# Designing an antibody Fv against a BrnT family toxin

The target was a BrnT family toxin from the Terrabacteria group: MRYNFDWDPAKEKRNIRKHKLAFRQAATIFRDPDQISVYDEDHSENEDRWITIGIDRGGILRVVVHTFEQVDDNVCEIRIISARKATDSESNQYREKII

Starting Fv, with each chain numbered sequentially: VH: EVKLVESGPELKKPGETVKISCKASGFTSTDFTDNWVKQAPGKGLKWMGWIKIVTGKPTYADDFKGRFAFSLETSASTAYLQINNLKNEDTATYFCARWLTIGRSYPYWGQGTTLTVSS VL: DIVMTQAPATLSVTPGDRVSLSCRASQSISGLLYWYQQKSHESPRLLLKYGKKLESGIPSRFSGSGSGSDFTLTINSVEPEDVGMYYCQNINHSPLTFGGGTKLEIK

Predicted structure:
Amino acid sequence: MRYNFDWDPAKEKRNIRKHKLAFRQAATIFRDPDQISVYDEDHSENEDRWITIGIDRGGILRVVVHTFEQVDDNVCEIRIISARKATDSESNQYREKII
Amino acid sequence: EVKLVESGPELKKPGETVKISCKASGFTSTDFTDNWVKQAPGKGLKWMGWIKIVTGKPTYADDFKGRFAFSLETSASTAYLQINNLKNEDTATYFCARWLTIGRSYPYWGQGTTLTVSS
Amino acid sequence: DIVMTQAPATLSVTPGDRVSLSCRASQSISGLLYWYQQKSHESPRLLLKYGKKLESGIPSRFSGSGSGSDFTLTINSVEPEDVGMYYCQNINHSPLTFGGGTKLEIK
Repeated sequence: MRYNFDWDPAKEKRNIRKHKLAFRQAATIFRDPDQISVYDEDHSENEDRWITIGIDRGGILRVVVHTFEQVDDNVCEIRIISARKATDSESNQYREKII
Repeated sequence: EVKLVESGPELKKPGETVKISCKASGFTSTDFTDNWVKQAPGKGLKWMGWIKIVTGKPTYADDFKGRFAFSLETSASTAYLQINNLKNEDTATYFCARWLTIGRSYPYWGQGTTLTVSS
Repeated sequence: DIVMTQAPATLSVTPGDRVSLSCRASQSISGLLYWYQQKSHESPRLLLKYGKKLESGIPSRFSGSGSGSDFTLTINSVEPEDVGMYYCQNINHSPLTFGGGTKLEIK
């Protein structure tokens, strides 16, 4: 499966200011085999939005809001909307696989 | 082209063991879950559980904790369903289904394996 | 465990009819629901993702609505080839329970 990542540069700039996290770093959570994704029904009126929690390349647990679309058998497209460090509560839920 | 191919029909007696295979081809990654689904004759679909391909960790529905085991042979791209101590009520078609862990997108279905358990 | 309840159990219709199939979850599944069609002796066929997103290659006469715990599959104008079983499935969290199914048949 090929994952194509994209994002709005203006949103990334705001995310860096607010959370000190670039979307390129956040995208590395999708290599975490224990990542957990929750569908964001409230924000999925016009597109499918997900919230994914996973450990990034640097070993930090992140919460990433993104879109997801499988465009064919071998290709998925992911647009990152926001990303932040997980809270202590979210970290406990991830460790227990409860989210 | 991606494909799931299940093993052929099985005829068994009560108390025996069966191992049904599901061979995956055309898939280029391991970020999938493989699900097992039972359908008794004339009945609906019943989710049995899943196994994460990357970790090999199974999850079983409550009704399938015990005599049922999911496993993988990753070198052969094959998932297995083993049913021990077969009972007449295990007579059913067993499907494997695979989808991406993220997005839970686009389930790929095997053709089903028919199991008949009779005295 | 989440219980998925489908209604009606059987739906007898005339070609051209507009029909609706109900699926209700015993608790919210956040819109994570698949709709399947299954014909005799075949594997299930995915019709709709996330309760409402039409899968590629599925005719536009199929549509879905609802959210949370209440979902509806609508066939705008039934065709003879639509005969079969229709299942919903919770895909939000384990157990990934199916509904009991709705049989669609032609009068």

All structures and effects on binding below were computed, and none was measured.

## Round 1

The light-chain Leu32→Met variant behaved as a weaker predicted binder than the starting design. Leu32, in CDR-L1, had packed against target Tyr39 and Trp50. Methionine is similarly hydrophobic but more flexible; with no reliable pose for the variant, the cause stayed unclear.

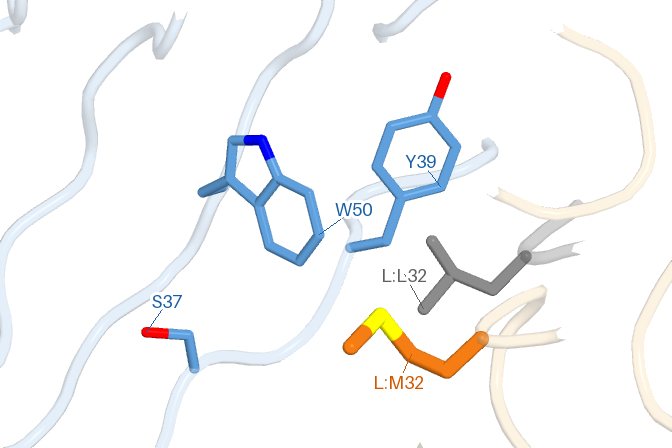
Light-chain Leu32→Met near target Ser37, Tyr39 and Trp50, with the old side chain gray, the new one orange and target residues blue. Dashes in these pictures mark polar contacts in a single prediction; some don't hold up in repeat predictions, and the text doesn't count them.

## Round 2

Checked in silico, heavy-chain Arg104→Asn looked like a downgrade. This CDR-H3 arginine had hydrogen-bonded to the backbone of target Ser37. The shorter asparagine may have lacked the reach, though the variant's placement was too uncertain to tell.

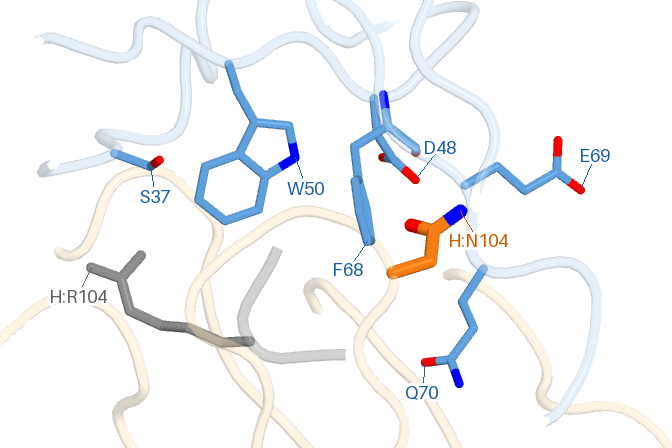
Heavy-chain Arg104→Asn, laid onto the earlier design's pose, near target Ser37, Asp48, Trp50 and Phe68.

## Round 3

Heavy-chain Gly26→Pro + Gly103→Thr + Tyr108→Asn + light-chain Tyr50→Phe lowered predicted affinity. Tyr108 had hydrogen-bonded to target Gln70 and Asp73, and Tyr50 had rested against target Tyr39, Asp48 and Trp50, while both glycines only grazed the surface. Losing the Tyr108 bonds could have hurt, but no dependable pose emerged and the edits could not be separated.

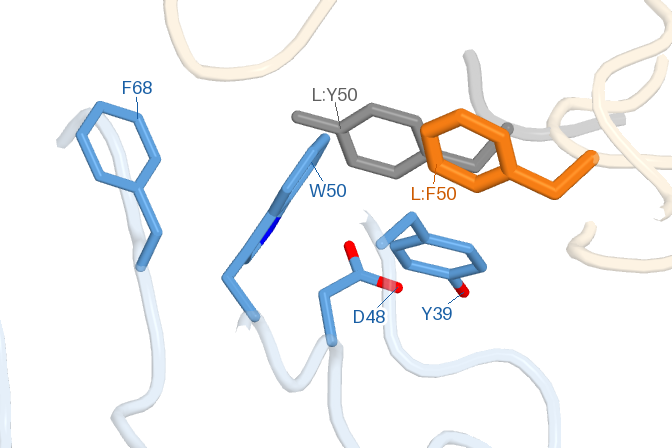
Light-chain Tyr50→Phe near target Tyr39, Asp48, Trp50 and Phe68.

## Round 4

With heavy-chain Thr101→Asn + Gly103→Val, binding was expected to increase greatly, and this became the current lead. In CDR-H3, Gly103 had only brushed target Trp50 and Phe68; valine packed against both and against Ser37. Asn101 lightly touched target Pro33 and Gln35, where threonine had made no lasting contact.

Heavy-chain Asp31 also gained a salt bridge to target Arg31, while heavy-chain Arg104 lost its backbone bond. Filling space beside the aromatic rings with a compact hydrophobic group was a plausible explanation, although neither edit was tested alone.

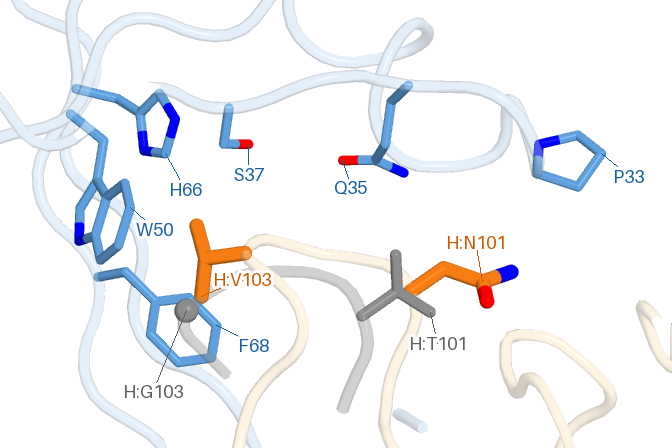
Heavy-chain Thr101→Asn + Gly103→Val near target Pro33, Gln35, Ser37, Trp50 and Phe68.

## Round 5

When light-chain Gly31→Met + Lys53→Tyr was modeled, the complex was strongly destabilized relative to the current lead. Lys53, in CDR-L2, had formed a salt bridge with target Asp48, which neutral tyrosine cannot replace. Methionine also added bulk where Gly31 had skimmed target Glu41. Either could have mattered, and there was no trustworthy pose to consult.

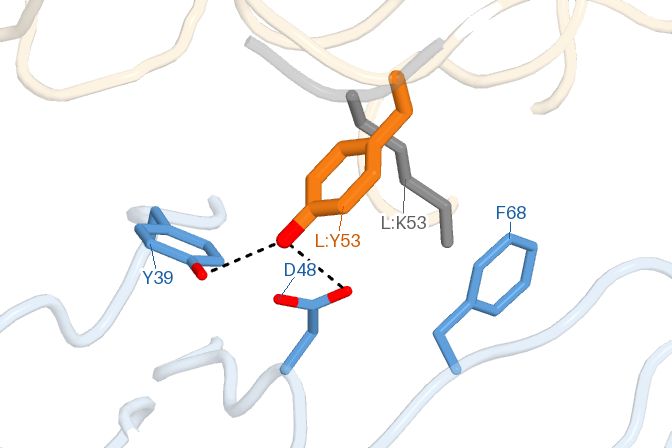
Light-chain Lys53→Tyr near target Tyr39, Asp48 and Phe68.

## Round 6

The heavy-chain Asn101→Thr + Ile102→Val variant was predicted to bind worse than the current lead. The restored threonine packed against target Pro33 and Gln35. Val102 kept target Phe30 and Phe68 and traded Ile78 for Tyr3, while heavy-chain Asp31 stopped packing against target Arg31. These mixed changes did not clearly explain the drop.

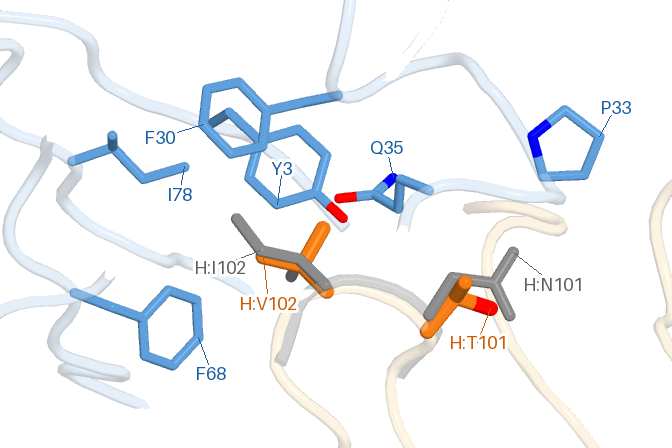
Heavy-chain Asn101→Thr + Ile102→Val near target Tyr3, Phe30, Pro33, Gln35, Phe68 and Ile78.

## Round 7

The light-chain Asn92→Tyr variant behaved as an improved binder in the prediction and became the current lead. Asn92, in CDR-L3, had scarcely reached Lys97 on a target helix, whereas tyrosine hydrogen-bonded to it. The longer side chain presumably bridged the gap.

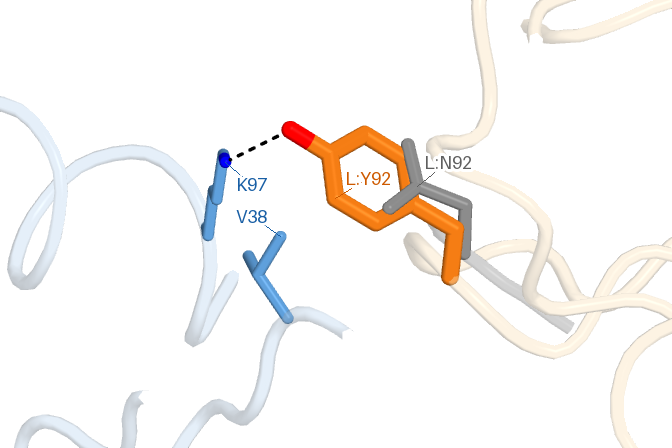
Light-chain Asn92→Tyr near target Val38 and Lys97.

## Round 8

Checked again in silico, now on the current lead, light-chain Leu32→Met looked like an upgrade and was kept. Leucine had contacted target Trp50; methionine instead lay along the target strand at Ser37, Val38 and Tyr39. Light-chain Ser30 also gained packing against target Val38, and heavy-chain Thr28 a hydrogen bond to target Asn74.

The same edit had lost in round 1, so its value depended on the background. The heavy-chain Asn101 and Val103 and light-chain Tyr92 acquired since then may have positioned the Fv so that a flexible side chain could follow the strand.

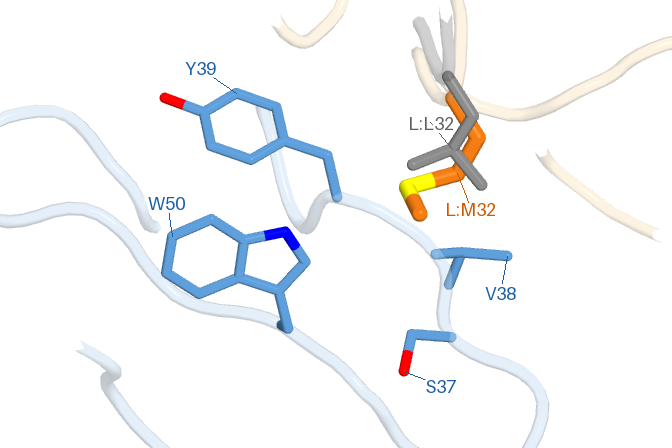
Light-chain Leu32→Met near target Ser37, Val38, Tyr39 and Trp50.

## Round 9

Light-chain Gly31→Phe rendered the Fv less potent at binding in the model. The ring packed against target Tyr39 and Glu41, which glycine had only grazed. However, light-chain Ser30 lost its backbone-to-backbone hydrogen bond with Tyr39, and light-chain Met32 and Tyr50 lost their packing against it. Bulk here seemed to displace more useful contacts, which would also fit round 5.

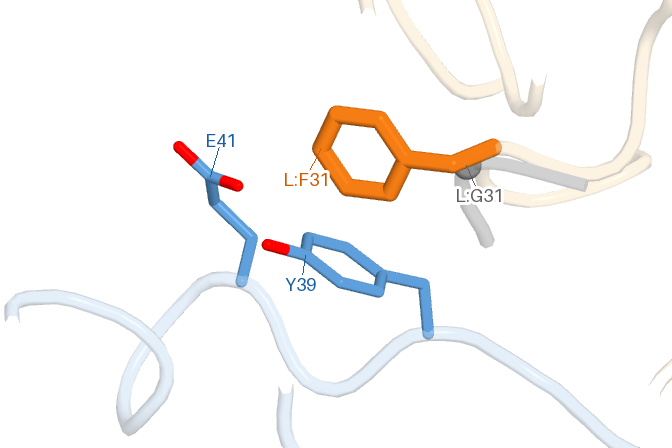
Light-chain Gly31→Phe near target Tyr39 and Glu41.

## Round 10

With heavy-chain Tyr106→Phe, binding was expected to stay level with the current lead, which was retained. Tyrosine had made no persistent target contact. Without the hydroxyl, the ring settled against target Phe68 and Gln70, but heavy-chain Thr28 lost its bond to target Asn74, perhaps offsetting any gain.

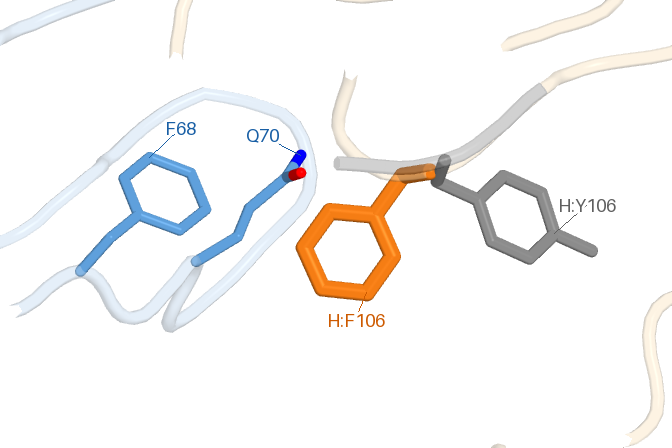
Heavy-chain Tyr106→Phe near target Phe68 and Gln70.

## Round 11

When light-chain Ser30→Leu was modeled, the complex was essentially unaffected, and the edit was not kept. Both residues packed against target Val38 and made the backbone bond to target Tyr39. That bond needs no particular side chain, which may explain the tolerance.

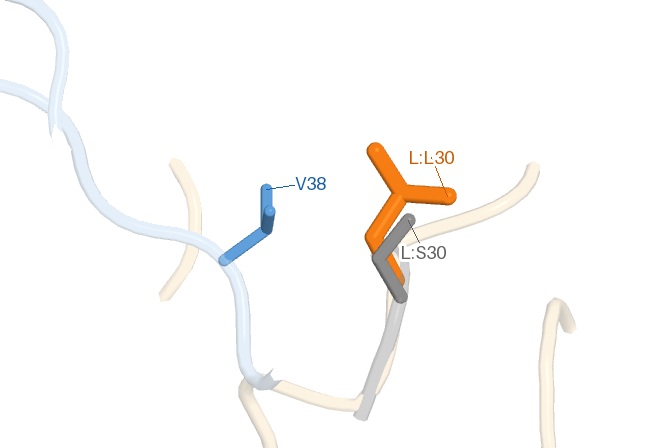
Light-chain Ser30→Leu near target Val38.

## Round 12

The heavy-chain Thr59→Val + light-chain Met32→His variant was predicted to bind far worse than the current lead. Histidine hydrogen-bonded to the target Ser37 backbone and still touched Val38, but gave up Tyr39. Val59, in CDR-H2, lost a faint contact with target Ile99, and heavy-chain Thr28 and Ser29 lost hydrogen bonds to the target. A rigid, polar ring may have suited the strand poorly, though its effect was not isolated.

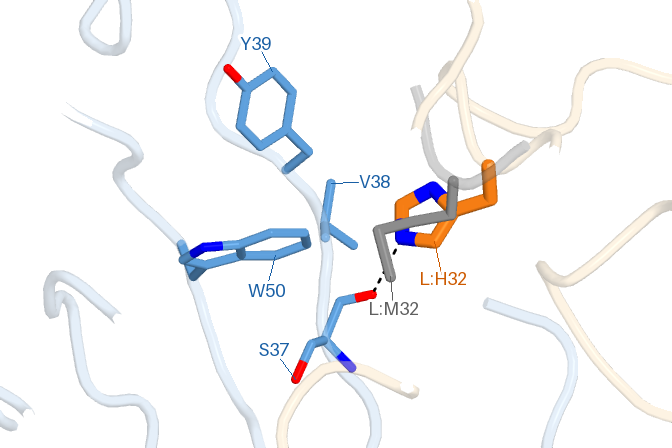
Light-chain Met32→His near target Ser37, Val38, Tyr39 and Trp50.

## Round 13

The heavy-chain Ile102→Val + Val103→Trp + light-chain Met32→Ile + Lys52→Phe variant behaved as a severely compromised binder in the prediction. Ile102 and Val103 had covered target Tyr3, Phe30, Trp50 and Phe68, while Met32 and Lys52 both touched target Tyr39. Tryptophan may have overfilled valine's space, but without a credible pose that remained a guess.

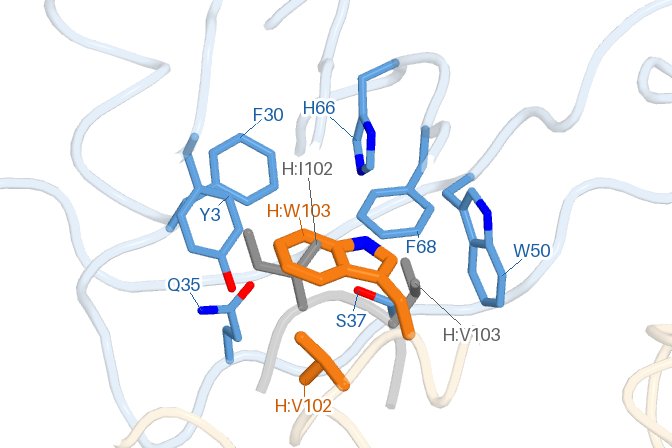
Heavy-chain Ile102→Val + Val103→Trp near target Tyr3, Phe30, Ser37, Trp50 and Phe68.

## Round 14

Checked in silico, heavy-chain Ile102→Phe + Ser105→Ala looked like a major downgrade. Ala105 touched target Phe68 as serine had. Phe102 kept target Phe30 and Phe68 and added Gln35, Ser37, His66 and Ile78, but lost Tyr3. Meanwhile, heavy-chain Asp31 lost its salt bridge to target Arg31, and heavy-chain Lys52 left target Pro33. The larger ring may have shifted the heavy chain, although the alanine's share was unknown.

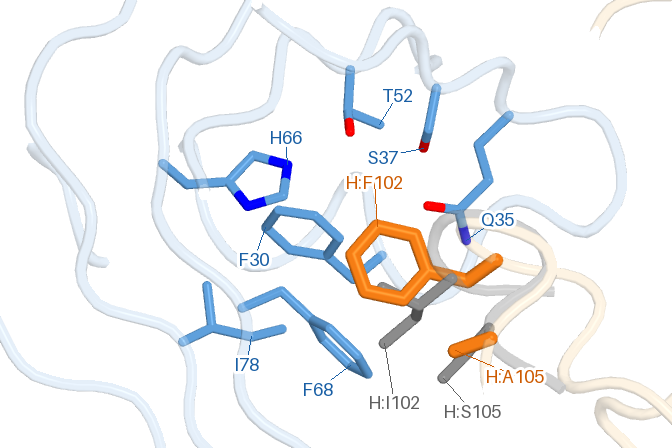
Heavy-chain Ile102→Phe + Ser105→Ala near target Phe30, Gln35, Ser37, His66, Phe68 and Ile78.

## Round 15

Heavy-chain Thr28→Asn + Ile102→Val + Tyr106→Phe + light-chain Ser30→Leu raised predicted affinity, and the variant became the current lead. In CDR-H1, Asn28 hydrogen-bonded to the backbone of target Met1, where threonine had bonded to target Asn74. Val102 and Leu30 kept their predecessors' contacts, Phe106 only brushed target Gln70, and light-chain Tyr92 lost its hydrogen bond to target Lys97 while still packing against it.

The contacts did not single out a cause. Phe106 and Leu30 had each been neutral alone, and Val102 had previously appeared only in losing combinations.

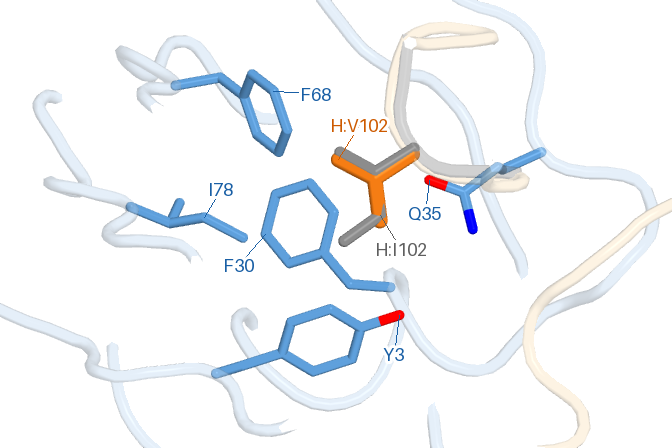
Heavy-chain Ile102→Val near target Tyr3, Phe30, Phe68 and Ile78.

## What this target wants

The round 15 design was the best overall, with a confidently modeled interface and far better predicted binding than the start. It carried heavy-chain Asn28, Asn101, Val102, Val103 and Phe106, and light-chain Leu30, Met32 and Tyr92.

Final sequence: VH: EVKLVESGPELKKPGETVKISCKASGFNSTDFTDNWVKQAPGKGLKWMGWIKIVTGKPTYADDFKGRFAFSLETSASTAYLQINNLKNEDTATYFCARWLNVVRSFPYWGQGTTLTVSS VL: DIVMTQAPATLSVTPGDRVSLSCRASQSILGMLYWYQQKSHESPRLLLKYGKKLESGIPSRFSGSGSGSDFTLTINSVEPEDVGMYYCQNIYHSPLTFGGGTKLEIK

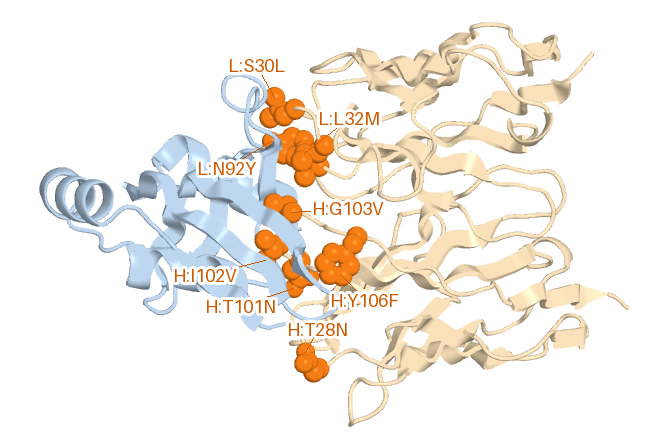
The final complex, with the target pale blue, the binder pale orange and side chains that differ from the start as orange spheres.

The predictions favored compact hydrophobic side chains against the aromatic patch of target Tyr3, Phe30, Trp50 and Phe68: valine or isoleucine at heavy-chain 102 and valine at 103. Along the target's Ser37 to Tyr39 strand, they favored a backbone bond from light-chain 30, glycine at 31 and, once the other gains were in place, methionine at 32. Tyrosine at light-chain 92 provided the reach to target Lys97.

Around that core, the best model retained salt bridges from heavy-chain Asp31 to target Arg31 and from light-chain Lys53 to target Asp48, plus hydrogen bonds from heavy-chain 28 and 29 to the target Met1 backbone.

The predictions disfavored bulk at light-chain 31 and asparagine at heavy-chain 104. Large aromatics at heavy-chain 102 or 103, histidine at light-chain 32 and loss of light-chain Lys53 also warrant caution, though each was seen only in combination. Added contacts tended not to pay when they displaced those of neighboring residues.